# Mutating an antibody Fv against 1205_t:CDS:1

The target was 1205_t:CDS:1 from Paraglomus brasilianum, possibly a single domain of it: MSQALQTISQETALVDNIPSLDISRTLTAIQTAITRLDTTTATMTNRIDALTTTMTNRIDALTDRIDNMDTRNLARVLNLRITAPDTTLEVISDTTGNVPQNYPETIAALRAMTRQNIDALLTFYRLQNTGTVENKRIRLAKHLGIRLS

The starting antibody Fv was: VH: DVQLQESGPSLVKPSQTLSLTCSVTGDSISRGYWSWIRKFPGNRLEYMGYVDRDGDTYYNPSLKSRISITRDTSKNQYYLDLNSVTTEDTATYYCANDNLSYWGQGTLVTVSA VL: DIVLTQSPATLSVTPGNSVSLSCRASQSVYGFVHWYQQKSHESPRLLIKYASELQSGIPSRFRGRGRGTRFRLSINSVETEDFGMYFCQQDLTEPLTFGGGTKLEIK

Co-folded model of the target and the binder:
Amino acid sequence: MSQALQTISQETALVDNIPSLDISRTLTAIQTAITRLDTTTATMTNRIDALTTTMTNRIDALTDRIDNMDTRNLARVLNLRITAPDTTLEVISDTTGNVPQNYPETIAALRAMTRQNIDALLTFYRLQNTGTVENKRIRLAKHLGIRLS
Amino acid sequence: DVQLQESGPSLVKPSQTLSLTCSVTGDSISRGYWSWIRKFPGNRLEYMGYVDRDGDTYYNPSLKSRISITRDTSKNQYYLDLNSVTTEDTATYYCANDNLSYWGQGTLVTVSA
Amino acid sequence: DIVLTQSPATLSVTPGNSVSLSCRASQSVYGFVHWYQQKSHESPRLLIKYASELQSGIPSRFRGRGRGTRFRLSINSVETEDFGMYFCQQDLTEPLTFGGGTKLEIK
Repeated sequence: MSQALQTISQETALVDNIPSLDISRTLTAIQTAITRLDTTTATMTNRIDALTTTMTNRIDALTDRIDNMDTRNLARVLNLRITAPDTTLEVISDTTGNVPQNYPETIAALRAMTRQNIDALLTFYRLQNTGTVENKRIRLAKHLGIRLS
Repeated sequence: DVQLQESGPSLVKPSQTLSLTCSVTGDSISRGYWSWIRKFPGNRLEYMGYVDRDGDTYYNPSLKSRISITRDTSKNQYYLDLNSVTTEDTATYYCANDNLSYWGQGTLVTVSA
Repeated sequence: DIVLTQSPATLSVTPGNSVSLSCRASQSVYGFVHWYQQKSHESPRLLIKYASELQSGIPSRFRGRGRGTRFRLSINSVETEDFGMYFCQQDLTEPLTFGGGTKLEIK
């Protein structure tokens, strides 16, 4: 009986130690897991914020391009209605909103314009720069919405 | 960065052909327009003509059929020929690029007997 | 041909003063006028494109203005290096033509 109680006591002490050791190991593992989750969550949050900023900037740039395209097309439509050679034409910007210094103010100016200035405008608008001077003038007129008679 | 240099004879006899060469460095004459301009005694400038990137030419009507502008893209040079010269063709001759932003140093050509 | 008439033919000025040079076209050239400087024994130098566009490397004391048939080149506070000939040139239509020039000289 005495040895049996001592054996039970020793086994009970081992069982007591084992639960206490298991709890400590479990708490350490939980702490490690929480730290990893916090690190992963912080990394994901930073990546999401960076992506959101990038996407917002891209959407804003697309909106600006659409507005510019709408403005340019309206100007072309208005130019199509102009028939008098001395009426001031609507200005067509490039895709980034820049305006050329040598823009033809009137149909008369476009008709008189030198080959060099026509070529500069074709380059400015990123149009093909081939053919006769008259082919180039017609190509430019089409881009600007201008009717040459 | 673009540099142009005229070369050729400084003296030409009446009725002969005035021939000049423009050597271009820092850009290819296969692009843009390449011009000849002359300055008469008394500071009068006259635009003579150009050759473009396609080899097509423009000539000032005041020179009629006397002028010829040609090029050699392999040497990066272009040329002026002015036929049947008179003393009134005495001038400083310049070559220049298409927007006239780069000019050669100029060469004085005297037409006299 | 489009005739460009420059005035005055000669302009005498004391360094530090400002001047204005005139160029008149025989018909409208809109904004297709350009300005050149030529000093003694040098080639012409492009100063102003399209009436008012200052070229790279040109001092900000140079200013161009005008449209149609009347153009001006202004030089604020003339420096000794500015003396020489000034030409206007049109390239609206061929043939390209130059003005007769204005000589800017020390008073």

Residues are numbered sequentially along each chain, and antibody residues are marked heavy or light. All structures and outcomes here were computed, and none was measured in a laboratory.

The site mixed helices and loops. The heavy chain faced the target's helical R115, Q116, D119 and K136, along with loop residue N129. The light chain covered loop residues Q101, N102, E105, T106, M113 and T114, and helical A109, A112 and N117.

## Heavy Y50→L / light Y30→A

Heavy Y50 rested against the target's Q116. Light Y30 packed against E105 and A109 and hydrogen-bonded to T106. With these mutations, predicted affinity fell steeply from that of the starting design.

The candidate had no reliable pose, so its contacts were unknown. Losing two aromatic rings probably removed useful packing.

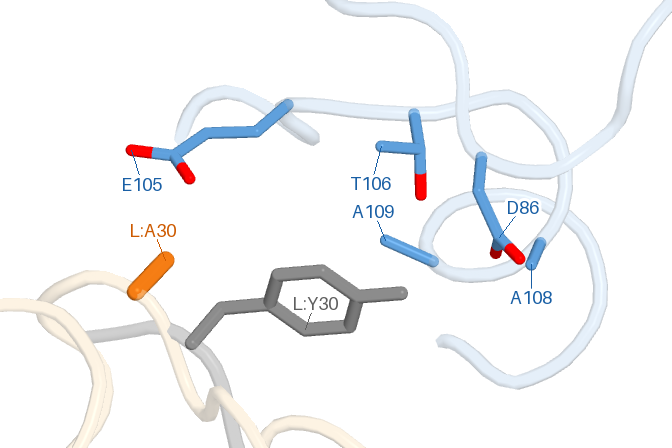
Light Y30→A near target E105, T106 and A109, with the old side chain gray, the new one orange and target residues blue. Throughout, dashed lines are the polar contacts of just the one model drawn; the text goes by what most predictions agree on, which may be fewer bonds.

## Heavy R53→D / light Y30→E / light L92→V

Heavy R53 hydrogen-bonded to the target's N129, close to the like-charged K136. Light Y30 lay over E105 and A109, while light L92 touched A112 and bonded backbone to backbone with T114. This candidate was predicted to be strongly affinity-lowering.

No trustworthy complex emerged. The new carboxylates may have been repelled by the target's D119 and E105.

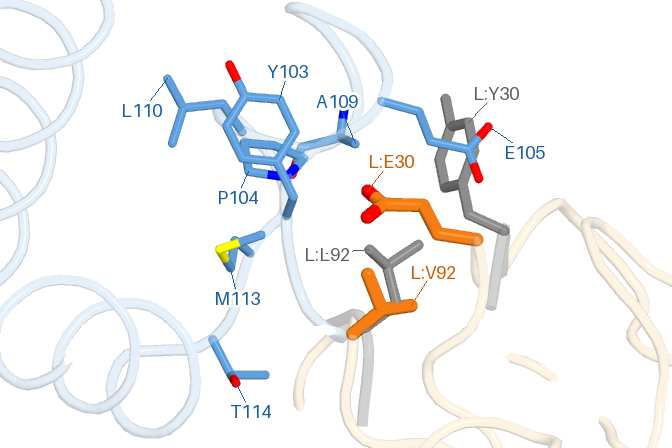
Light Y30→E / light L92→V, overlaid on the earlier pose, with target E105, A109 and T114.

## Light Y30→I / light D91→N

Light Y30 supplied a hydrogen bond to the target's T106, and light D91 bonded to T114 and N117. The modelled interaction lost much of its strength against the best design so far.

Its placement was uncertain. Isoleucine is hydrophobic but lacks tyrosine's flat ring and hydroxyl, which may have mattered.

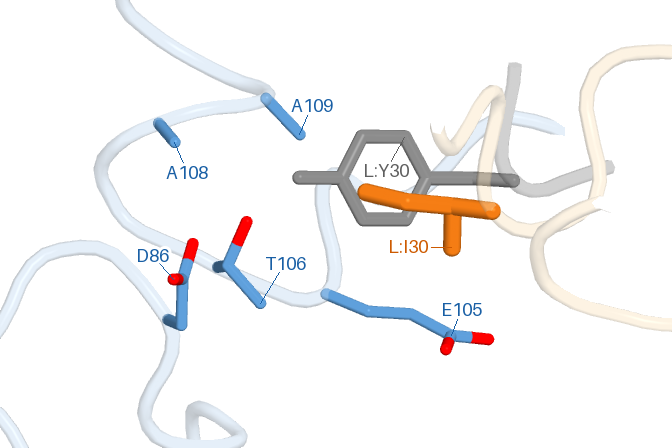
Light Y30→I beside target E105, T106 and A109.

## Heavy Y33→V / heavy R53→Y / heavy D98→E / light L96→I

Heavy Y33 hydrogen-bonded to the target's R115 and D119 and packed against both and Q116. Heavy R53 reached N129. Heavy D98 grazed Q116, and light L96 grazed T114 and Q116. This form was predicted to grip far less tightly.

The model could not settle on a pose. Heavy Y33 was the likeliest loss, since valine cannot match its reach or hydrogen bonding.

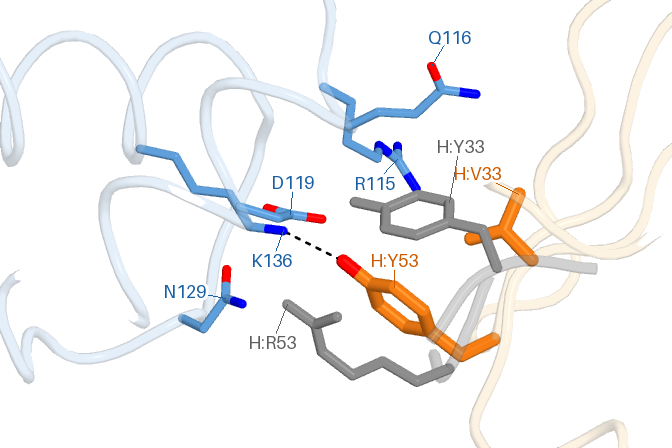
Heavy Y33→V / heavy R53→Y with target R115, Q116, D119 and N129.

## Heavy D54→P / light Y30→W

Heavy D54 only brushed the target's R115, whereas light Y30 engaged E105, T106 and A109. The mutations left the predicted hold much looser.

Again there was no dependable pose. Tryptophan may have been too bulky, or proline may have distorted CDR-H2.

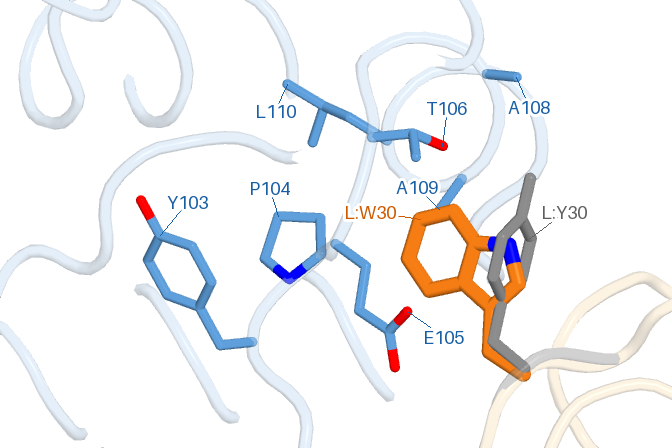
Light Y30→W, overlaid on the earlier pose, with target E105, T106 and A109.

## Heavy R53→Y / light D91→S

Heavy R53 sat between the target's N129 and K136, and light D91 bonded to T114 and N117. With this pair, predicted affinity climbed, and the candidate became the best design so far.

Heavy Y53 hydrogen-bonded to R115, D119 and K136 and packed against D119. Light S91 kept only a backbone hydrogen bond to N117. Heavy D54 gained a salt bridge to R115 and light L92 a backbone bond to N117, while heavy Y33 and light T93 lost some packing.

Tyrosine's polar contacts may have helped, as may shedding a charge at light 91, but neither mutation was tested alone. The earlier candidate carrying heavy Y53 had probably suffered from its other changes.

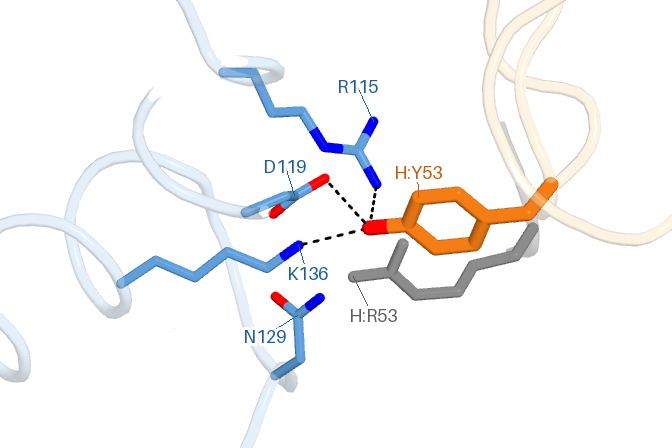
Heavy R53→Y among target R115, D119, N129 and K136.

## Heavy Y53→L / light Y50→R

Heavy Y53 bonded to the target's R115, D119 and K136, and light Y50 packed against Q101 and N102. The prediction classed this candidate as sharply affinity-lowering.

It yielded no credible pose. Leucine offers no side-chain hydrogen bonds to a charged patch, and arginine may have covered the Q101 loop less well than a ring.

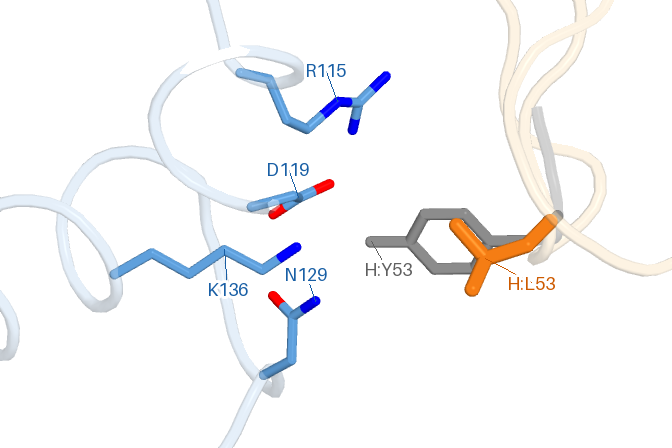
Heavy Y53→L with target R115, D119 and K136.

## Heavy D98→T / light G31→R / light E94→D

Heavy D98 and light G31 skimmed the target's Q116 and E105, respectively, and light E94 leaned on T114. The modelled interaction gained strength over the best design so far, and all three mutations were kept.

Each new residue made much the same contact as before. Light L92 added packing against A109, while light R67 lost its packing against E105. These shifts do not clearly explain the gain.

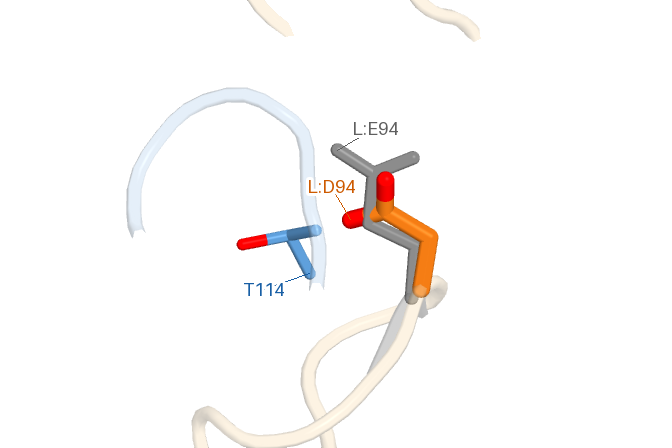
Light E94→D next to target T114.

## Light T93→G / light L96→P

Light T93 packed against the target's A112 and hydrogen-bonded to its backbone. Light L96 had only marginal contact with T114. This form was expected to grip much less tightly.

Light G93 merely grazed T114, and light P96 made no consistent contact. Light L92 lost its A109 packing and its backbone bond to T114, and light Y30 lost packing against T106. Flexible glycine and rigid proline probably reshaped CDR-L3.

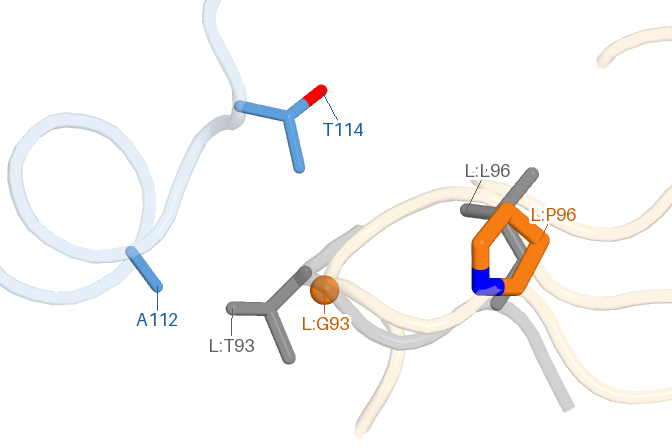
Light T93→G / light L96→P with target A112 and T114.

## Heavy D52→V / heavy Y53→V / light S91→D / light T93→E

Heavy D52 formed a salt bridge with the target's R115, and heavy Y53 bonded to R115, D119 and K136. Light S91 bonded to N117, and light T93 to the A112 backbone. Together, the mutations left the computed hold far looser.

Heavy V52 only packed against R115, heavy V53 lost steady contact, and light E93 touched A112 without the hydrogen bond. Light D91 regained its original bonds, and heavy Y33 and light Y50 added contacts. The lost polar pairings apparently outweighed these additions.

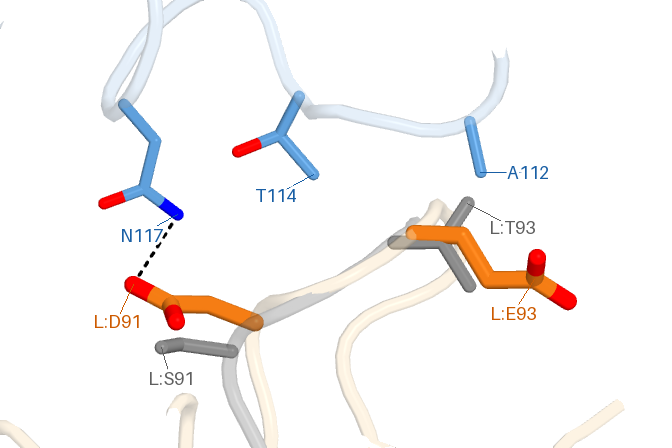
Light S91→D / light T93→E with target A112, T114 and N117.

## Light Y30→R / light T93→F / light L96→T

Light Y30 covered the target's E105, T106 and A109, light T93 bonded to A112, and light L96 brushed T114. With these changes, predicted affinity plunged.

No pose was convincing. Arginine might have paired with E105, but the candidate gave up both the light Y30 ring and the light T93 hydroxyl, plausibly a greater cost.

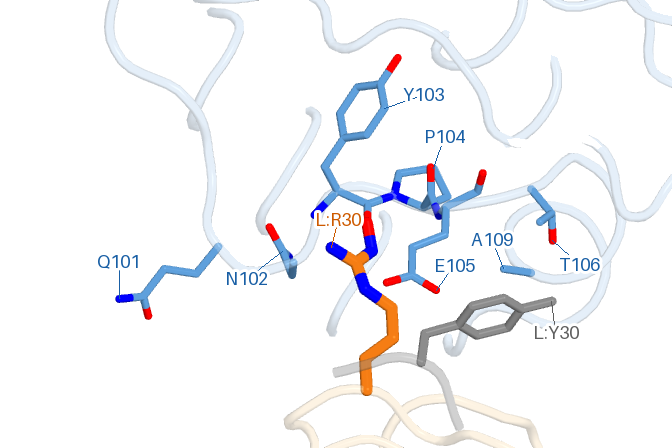
Light Y30→R near target E105, T106 and A109.

## Heavy D52→Q / light F32→R

Heavy D52 paired with the target's R115, and light F32 nestled against N102, M113 and N117. This candidate was modelled as severely affinity-lowering.

Its binding geometry was unresolved. Neutral glutamine cannot form the salt bridge, and arginine probably suited the surface around M113 poorly.

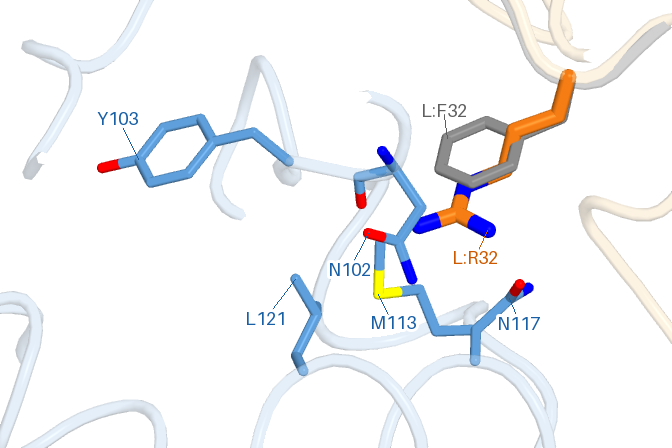
Light F32→R, overlaid on the earlier pose, with target N102, M113 and N117.

## Heavy I29→V / heavy Y53→R / heavy S101→A / light E53→T

Heavy I29 and heavy S101 had no lasting target contact. Heavy Y53 bonded to the target's R115, D119 and K136, and light E53 grazed Q101. The predicted interaction grew stronger than that of the best design so far, which this candidate replaced.

Light T53 packed against Q101 and hydrogen-bonded to it. The restored heavy R53 bonded to N129 and now formed a salt bridge with D119, though it remained near K136. Heavy V29 and heavy A101 still made no steady contact. The new polar pairings were plausible contributors, but their shares could not be separated.

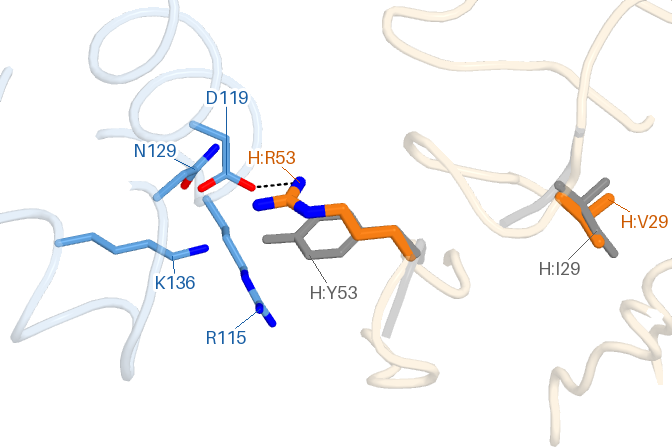
Heavy I29→V / heavy Y53→R, shown with target R115, D119, N129 and K136.

## Heavy Y33→M / light F32→R

Heavy Y33 lay against the target's R115 and Q116 and bonded to D119. Light F32 packed against N102, M113 and N117. This form was predicted to grip far less tightly.

It could not be placed with confidence. Methionine lacks the hydroxyl for D119, and arginine again put a charge beside M113, so either may have been responsible.

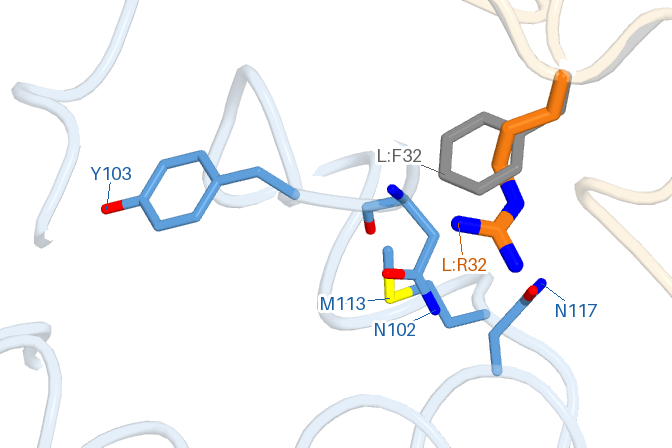
Light F32→R, overlaid on the earlier pose, beside target N102, Y103, M113 and N117.

## The final design

The best design overall was: VH: DVQLQESGPSLVKPSQTLSLTCSVTGDSVSRGYWSWIRKFPGNRLEYMGYVDRDGDTYYNPSLKSRISITRDTSKNQYYLDLNSVTTEDTATYYCANTNLAYWGQGTLVTVSA VL: DIVLTQSPATLSVTPGNSVSLSCRASQSVYRFVHWYQQKSHESPRLLIKYASTLQSGIPSRFRGRGRGTRFRLSINSVETEDFGMYFCQQSLTDPLTFGGGTKLEIK

It carried heavy I29→V / heavy D98→T / heavy S101→A / light G31→R / light E53→T / light D91→S / light E94→D, with heavy 53 back at arginine. Its interface was modelled with confidence, and its predicted binding was far better than the start's.

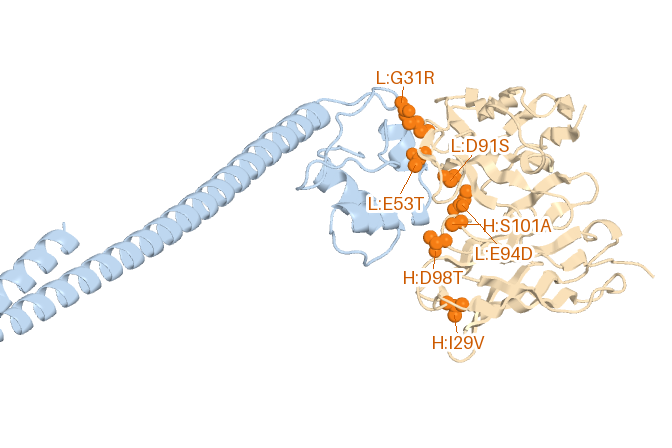
The final complex, with the target pale blue, the antibody pale orange and side chains that differ from the start as orange spheres.

## What the predictions favored

Mutations always came in groups, so preferences at single positions remain inferences.

On the heavy chain, the predictions favored aspartates at 52 and 56 facing the target's R115, and Y33 spanning R115, Q116 and D119. Heavy 53 suited a long hydrogen-bonding side chain, arginine or tyrosine, able to reach D119.

On the light chain, they favored aromatic rings: Y30 over the target's E105, T106 and A109, F32 against M113, and Y50 against Q101 and N102. Light R67 supplied a salt bridge to E105. Small polar side chains fitted at light 53, 91 and 93, facing Q101, N117 and A112, with the light L92 backbone bonded to T114.

They argued against replacing those rings, neutralizing heavy D52, placing aliphatic or acidic residues at heavy 53, and bringing glycine and proline together into CDR-L3.